# Reshaping a nanobody against holo-[acyl-carrier-protein] synthase

The surface this nanobody covered on Heliobacteriaceae holo-[acyl-carrier-protein] synthase was mostly helical: a hydrophobic patch rimmed by charged side chains, with a loop to one side. The binder's CDR3 lay across the helices, and its CDR2 reached the loop. All structures and binding changes here were predicted by computer, and none was measured.

Target sequence: MDSMAVGCDIVEISRIREAAQRHPRFLRRVFSPAEIAECESRPNPWQSFAARFAAKEAVIKALPAGCSPALTEMEVLRDPAGKPQLFFTGAAAGLVEKSGWNGWSVSLSHDRDHAIATVIAWRTKREEAMRCDL

Starting nanobody: QVQLQESGGGLVQAGGSLRLSCAASGNKISLYNVGWYRQAPGKEREFVAGIRRSGSTNYADSVKGRFTISRDNAKNTVYLQMNSLKPEDTAVYYCAVGKFTSFDLGELMDYWGQGTQVTVSS

Co-folded model of the target and the binder:
Amino acid sequence: MDSMAVGCDIVEISRIREAAQRHPRFLRRVFSPAEIAECESRPNPWQSFAARFAAKEAVIKALPAGCSPALTEMEVLRDPAGKPQLFFTGAAAGLVEKSGWNGWSVSLSHDRDHAIATVIAWRTKREEAMRCDL
Amino acid sequence: QVQLQESGGGLVQAGGSLRLSCAASGNKISLYNVGWYRQAPGKEREFVAGIRRSGSTNYADSVKGRFTISRDNAKNTVYLQMNSLKPEDTAVYYCAVGKFTSFDLGELMDYWGQGTQVTVSS
């Protein structure tokens, strides 16, 4: 049984921008309201949208075959320190819990033309030895 | 580049079956994730079924248990077996290929077929 899984994806930023420009509902179909608000607060939001799309694709690649959570239910949001974090909501939370992965980490990067995301999932050891020095 | 040609559509009575084919030329179908989508008159196009390069499959809730997607790499073709057809399944069916694993986003598919009509009468 593997203790870790990894997913990675790269996407052209222009593909996300052009899809959103041609299809008015595209952003709401892919991103949660919180993600949209966070990305649109940036001077160039398309890098941020593309990186989060790559992260969602990377999550799907790290999950077992046939497990495909809704895109809006895999949220990538920055914590107060500015570090990207993964959150699972709605039905996706149940799917991820059934997968057995209880820890997740994500890293995002981009250059002028592309965004990349890497996701690691792991199982935390559930049993803790009770210390009873009797 | 790849060109996609759907076939196998037609008129069928409710409860009947059809098998759609999506034949690829210009490149190997095995290089792509493949999705079937459908569009009824006056409605938005919706995802039906998809098969990834890995062989894993996804189905819309409305077709689970009735439709089966499969791929034959030797024939460079993807199939959609449609059983227990209902009048609500009436639509033009399109196949599409892309690199992304998310099928909900037809906007991000790379190449589309021209579509084949499926009509289910009561």

Numbering runs sequentially along each chain, with no antibody scheme. Each step made substitutions in the binder and was compared with the incumbent, the best design up to then.

## Threonine 101 to glutamate

In CDR3, Thr101 hydrogen-bonded to target Glu57 through backbone and side chain, and packed on Lys61. Put simply, glutamate was predicted to make the binder stick more tightly, and it was kept. Glu101 retained the backbone bond and lay against target Glu57, Ile60 and Lys61. That broader packing probably outweighed the side-chain hydrogen bonds lost here and at binder Ser102.

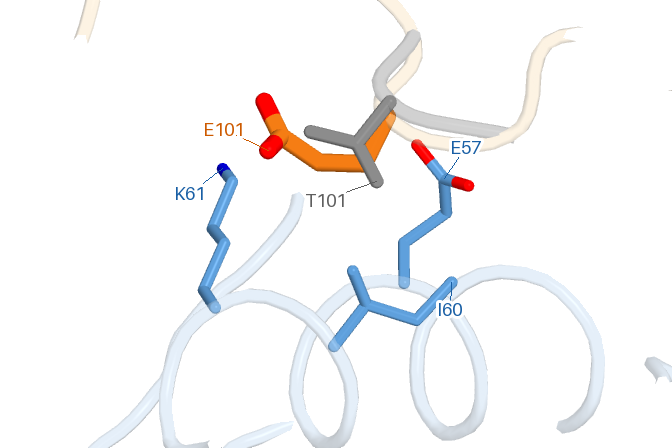
Threonine 101 to glutamate, with the old side chain gray, the new one orange, and target Glu57, Ile60 and Lys61 blue. The close-ups each come from a single predicted structure, whose polar contacts are dashed; the text counts only contacts that most of the models share.

## Serine 102 to threonine

Ser102 made a backbone hydrogen bond to target Glu57 and packed on Leu71. The threonine variant's predicted affinity exceeded the incumbent's, so it took over. Thr102 preserved both contacts and added target Phe53, its extra methyl group presumably filling a little hydrophobic space.

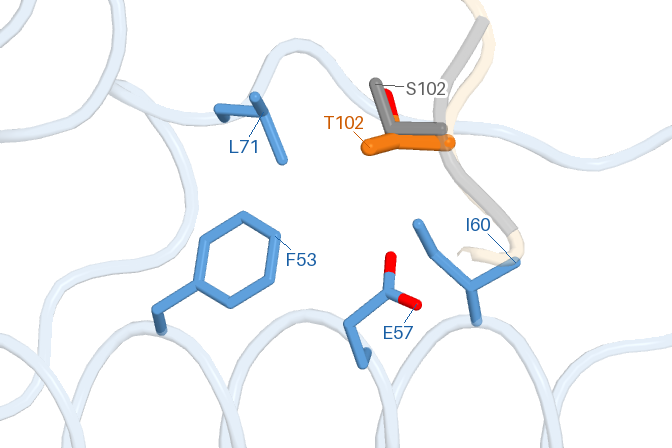
Serine 102 to threonine, with target Phe53, Glu57, Ile60 and Leu71.

## Leucine 108 to valine

Leu108 packed on target Phe26 and Phe53, with a backbone hydrogen bond to Arg15. When valine was modeled, the complex was destabilized, and leucine stayed. Val108 kept Arg15 and Phe26 but seemed too short to reach Phe53. Binder Thr102 also left that ring, although it gained a hydrogen bond to Glu57.

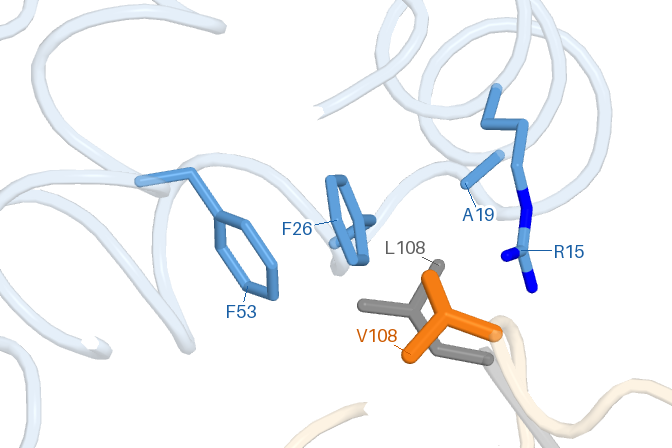
Leucine 108 to valine, with target Arg15, Phe26 and Phe53.

## Glutamate 101 to asparagine, aspartate 104 to tyrosine

Glu101 lay along target Glu57, Ile60 and Lys61, while Asp104 made a backbone hydrogen bond to Arg29. Predicted binding went sharply down, and the pair was dropped. Both positions kept their backbone bonds, but Asn101 packed only on Ile60. Reduced packing and the removal of two negative charges near basic target residues were plausible causes, though neither substitution was isolated.

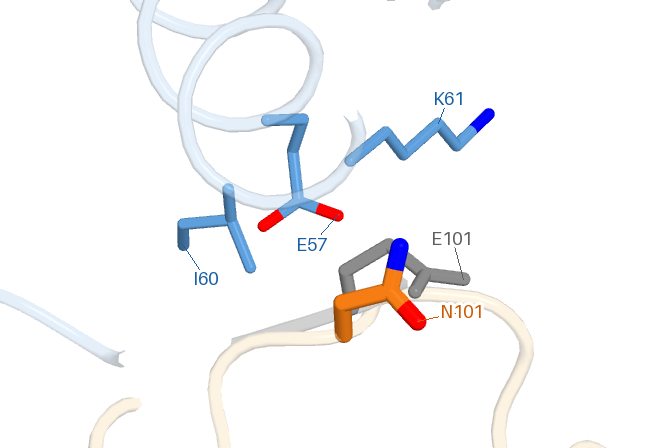
Glutamate 101 to asparagine, with target Glu57, Ile60 and Lys61.

## Asparagine 58 to leucine

In CDR2, Asn58 only grazed target Gly66 and Ser68. After the substitution, predicted affinity was about level with the incumbent, which stayed. Leu58 settled on Ser68, and binder Lys99 gained a hydrogen bond to the backbone of target Ile10. Evidently these contacts added little.

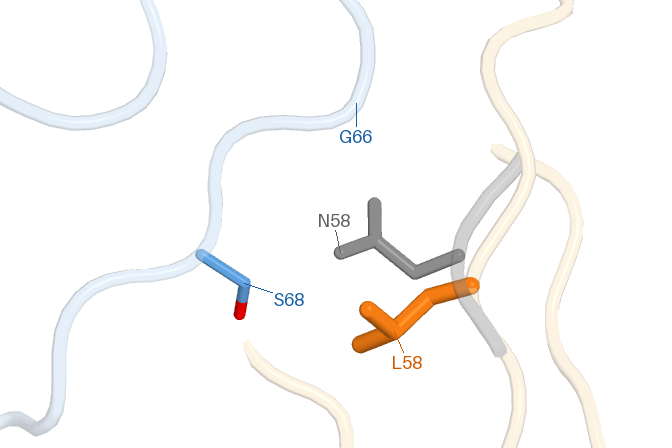
Asparagine 58 to leucine, with target Gly66 and Ser68.

## Serine 56 to glycine, asparagine 58 to leucine, glutamate 107 to aspartate

Ser56 rested on target Ala65, and Asn58 skimmed the same loop. In CDR3, Glu107 packed on target His23 and Phe26 and formed a salt bridge with Arg29. With all three substitutions in place, the binder was predicted to bind more tightly, and they were carried forward.

Asp107 gave up Phe26 but kept the salt bridge and hydrogen-bonded to His23. Gly56 hardly touched the loop, Leu58 met Ser68, and binder Arg52 gained hydrogen bonds to Ser68 and the Cys67 backbone. The Lys99 bond to target Ile10 reappeared. Since Leu58 alone had been neutral, the gain probably involved one or both of the other substitutions.

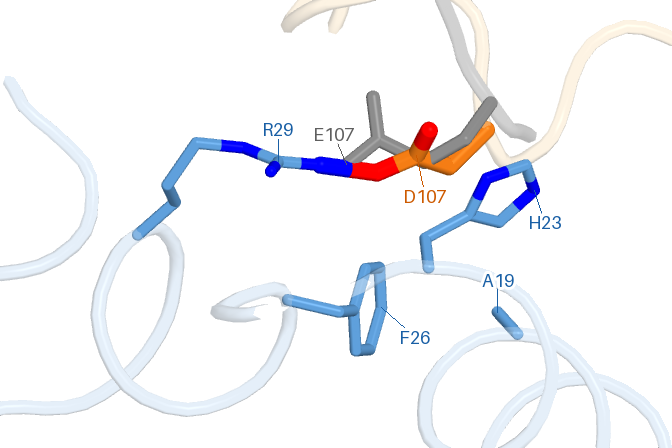
Glutamate 107 to aspartate, with target His23, Phe26 and Arg29.

## Lysine 99 to valine, leucine 108 to isoleucine

Lys99 hydrogen-bonded to the backbone of target Ile10. Leu108 packed on Ile16, Phe26 and Phe53 and bonded through its backbone to Arg15. This pair was predicted to make the binder stick less tightly and was discarded. Val99 could not make the lysine's bond and merely brushed Arg15, while Ile108 lost Ile16. Either loss could have contributed.

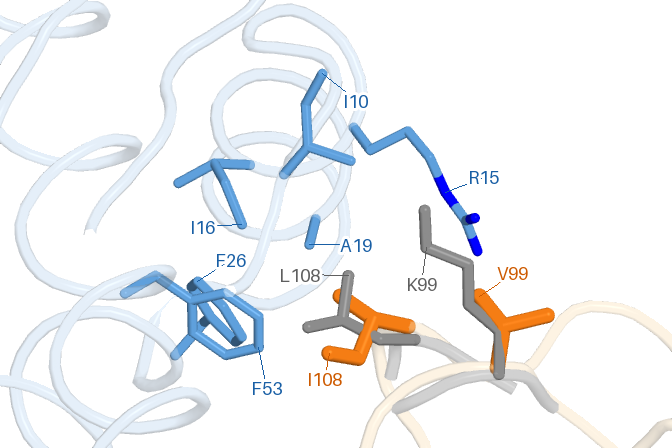
Lysine 99 to valine and leucine 108 to isoleucine, with target Ile10, Arg15, Ile16, Phe26 and Phe53.

## Methionine 109 to phenylalanine

Met109 made only glancing contact with target Arg15. The variant's predicted affinity fell below the incumbent's, and methionine stayed. Phe109 found no lasting partner, binder Lys99 lost target Ile10, and Thr102 lost Phe53. The ring apparently disturbed CDR3 without contributing contacts of its own.

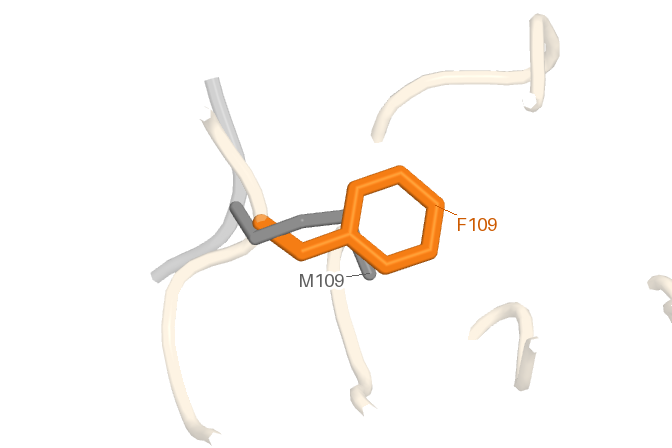
Methionine 109 to phenylalanine, with no target residue close enough to draw.

## Leucine 108 to isoleucine

Leu108 still held target Arg15, Ile16, Phe26 and Phe53. Modeled alone, isoleucine destabilized the complex and was not kept. Ile108 only skimmed Arg15, Ala19 and Phe26. Binder Leu58 gained target Gly66, but Lys99 again lost Ile10 and Thr102 lost Phe53. Like valine, isoleucine branches next to the backbone, which may have fitted poorly in this loop conformation.

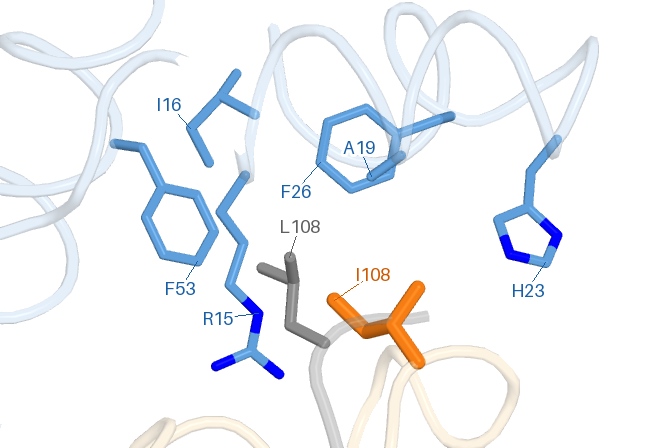
Leucine 108 to isoleucine, with target Arg15, Ile16, Ala19, Phe26 and Phe53.

## Glycine 56 to phenylalanine, aspartate 107 to glutamine, leucine 108 to serine

Gly56 sat lightly by target Ala65 and Gly66, Asp107 engaged His23 and Arg29, and Leu108 covered the hydrophobic patch. The call was a steep drop in predicted binding, so the incumbent remained. The variant could not be placed reliably on the target, leaving no contacts to interpret. Removing both a charge and a hydrophobic anchor probably hurt, though the added CDR2 bulk could have mattered too.

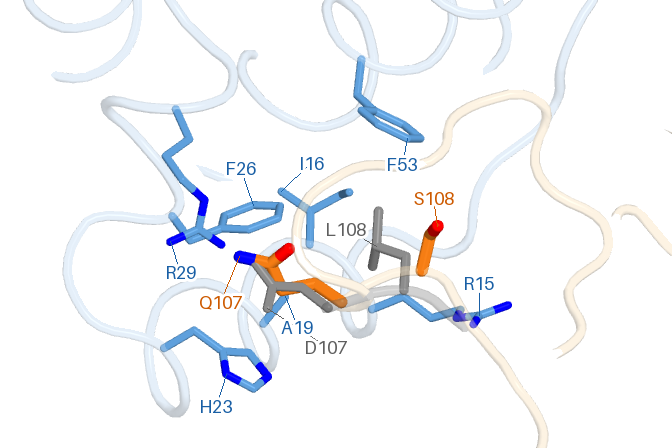
Leucine 108 to serine and aspartate 107 to glutamine, laid onto the earlier pose, with target His23, Phe26, Arg29 and Phe53.

## Glutamate 101 to leucine, leucine 105 to threonine

Glu101 packed on target Glu57, Ile60 and Lys61, and in this incumbent Leu105 leaned on Arg29. After these substitutions, the binder showed a loss in predicted affinity, and neither was retained. Leu101 kept its backbone bond to Glu57 but stopped packing on it, while Thr105 added a hydrogen bond to Arg29. That bond seemingly could not offset the lost charge at 101 or the lost hydrophobic bulk at 105.

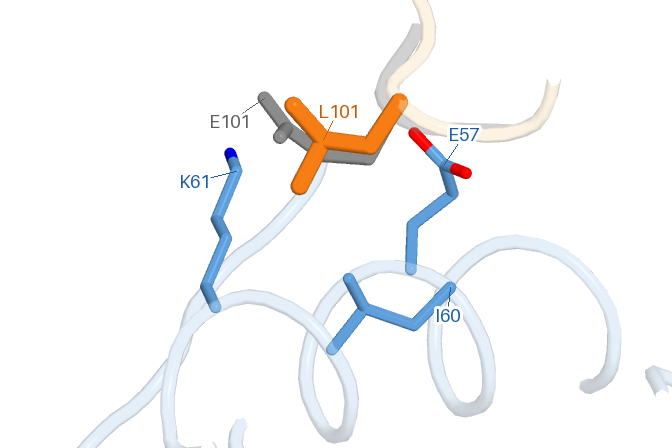
Glutamate 101 to leucine, with target Glu57, Ile60 and Lys61.

## Threonine 102 to tyrosine

Thr102 nestled against target Phe53 and Leu71, its backbone bonded to Glu57. With tyrosine there, the binder was predicted to bind far more loosely, and threonine stayed. The pose shifted, Tyr102 landed on target Arg29 and Val30, and binder Arg52 and Lys99 each lost a hydrogen bond. A site that accommodated serine and threonine was probably too small for the ring.

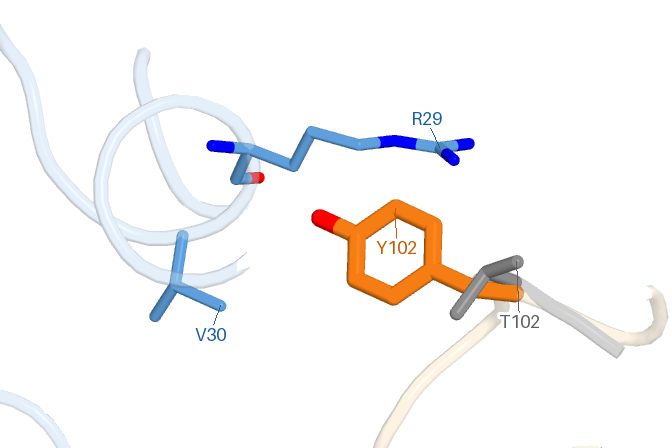
Threonine 102 to tyrosine, with the old binder laid onto the new pose and target Arg29 and Val30 shown.

## Leucine 108 to isoleucine, methionine 109 to phenylalanine

Leu108 held target Arg15, Ile16, Phe26 and Phe53, while Met109 just brushed Arg15. Together, the substitutions were predicted to make the binder stick more tightly, and this became the incumbent.

Ile108 moved to target His23 and Phe26, and Phe109 packed on Arg15, Ala19 and Phe26. Binder Leu105 gained Phe53 and Leu58 gained Gly66, although Arg52 lost its bonds to Cys67 and Ser68, and Lys99 its bond to Ile10. Each substitution alone had been unfavorable in the same background, so they depended on each other. Most likely, the shift at 108 opened room for the ring at 109.

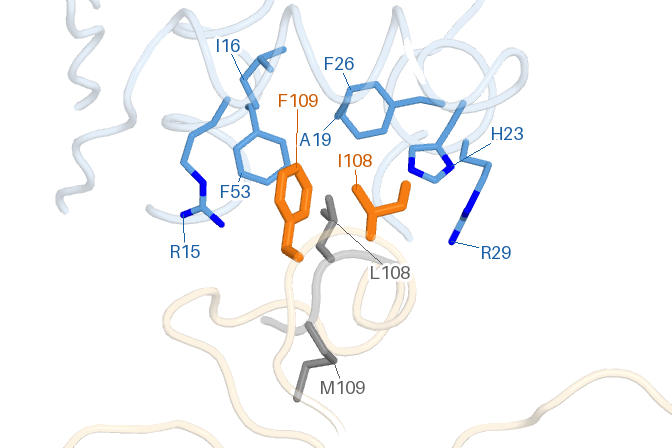
Leucine 108 to isoleucine and methionine 109 to phenylalanine, with the old binder laid onto the new pose beside target Arg15, Ala19, His23 and Phe26.

## Phenylalanine 100 to tyrosine, aspartate 107 to glycine

Phe100 packed on target Val11, Arg15, Phe53 and Glu57, and Asp107 paired with Arg29. The variant's predicted affinity decreased relative to the incumbent, which was retained. Tyr100 lost Val11 and Arg15, and Gly107 made no persistent contact. Binder Lys99 also approached the like-charged Arg15. Together these changes probably outweighed new hydrogen bonds from binder Arg52 and Phe109.

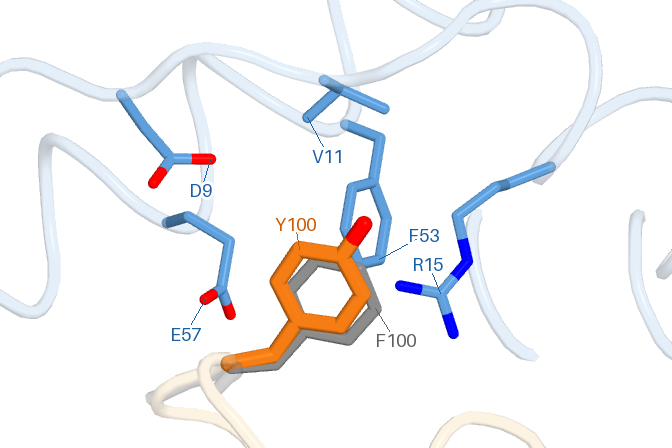
Phenylalanine 100 to tyrosine, with target Val11, Arg15, Phe53 and Glu57.

## Threonine 57 to arginine, leucine 58 to tyrosine

Binder Thr57 grazed target Ala65 and Gly66, and Leu58 rested on Gly66 and Ser68. When the pair was modeled, the complex was essentially unaffected, so the incumbent stood. Both larger residues reproduced the old contacts, and binder Arg52 regained its bond to Ser68. This edge of the interface seemed to tolerate bulk without rewarding it.

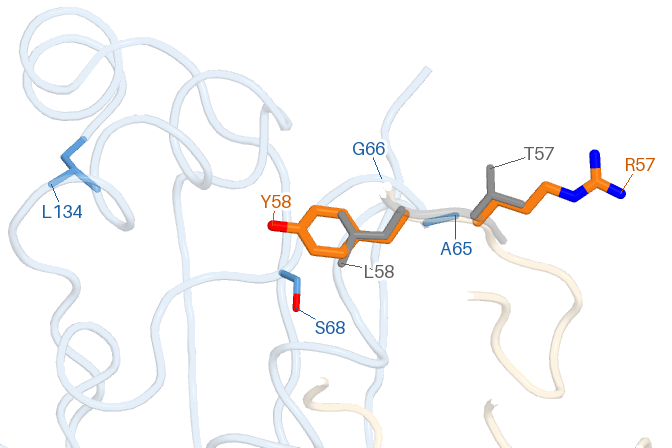
Threonine 57 to arginine and leucine 58 to tyrosine, with target Ala65, Gly66 and Ser68.

## Arginine 52 to phenylalanine, leucine 105 to valine, phenylalanine 109 to tyrosine

Arg52 hydrogen-bonded to the backbone of target Ala65. Leu105 packed on Phe26, Val30, Phe53 and Leu71, and Phe109 on Arg15, Ala19 and Phe26. Predicted binding was far down, and the trio was rejected.

Phe52 rested on Gly66 without the hydrogen bond, Val105 traded Phe53 for Arg29, and Tyr109 lost steady contact. Binder Leu58 left the target loop, and Phe100 left Val11. New contacts, including a salt bridge from binder Glu44 to target Arg25, apparently could not repay so much lost packing, but no single substitution could be blamed.

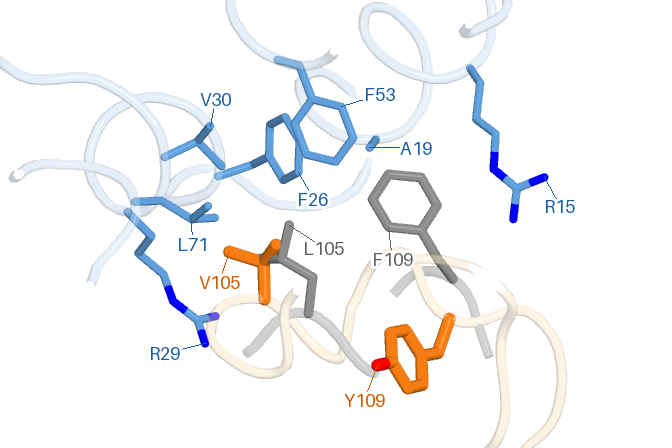
Leucine 105 to valine and phenylalanine 109 to tyrosine, with target Arg15, Ala19, Phe26, Val30, Phe53 and Leu71.

## What the target wanted

The best design came from the step pairing Ile108 with Phe109, and it also carried Gly56, Leu58, Glu101, Thr102 and Asp107. Its interface was confidently modeled, and its predicted binding was far better than at the start.

Final nanobody: QVQLQESGGGLVQAGGSLRLSCAASGNKISLYNVGWYRQAPGKEREFVAGIRRSGGTLYADSVKGRFTISRDNAKNTVYLQMNSLKPEDTAVYYCAVGKFETFDLGDIFDYWGQGTQVTVSS

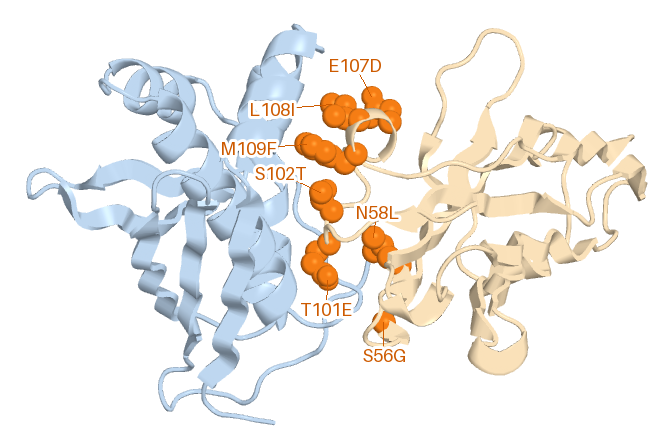
The final complex, with the target pale blue, the binder pale orange, and side chains that differ from the start as orange spheres.

The predictions favored a hydrophobic CDR3 surface over target Phe26, Phe53 and their neighbors, built from binder Phe100, Leu105, Ile108 and Phe109. The last two helped only as a pair; with Met109, leucine was preferred at 108. Position 102 suited a small side chain, with threonine the best tried.

Around that core, the predictions favored glutamate at binder 101, lying along target Ile60 and Lys61, and an acid at 107, facing Arg29. Backbone hydrogen bonds tied binder 101 and 102 to target Glu57, and 104 to Arg29. At the periphery, binder Arg52 bonded to the target loop and framework Lys64 to Leu134, while positions 57 and 58 appeared permissive.

The clearest things to avoid were tyrosine at 102 and a shorter side chain at 108. Variants that removed the CDR3 acids, shrank Leu105 or added a hydroxyl to either interface phenylalanine were also predicted to bind more weakly, though those changes were only seen in combinations.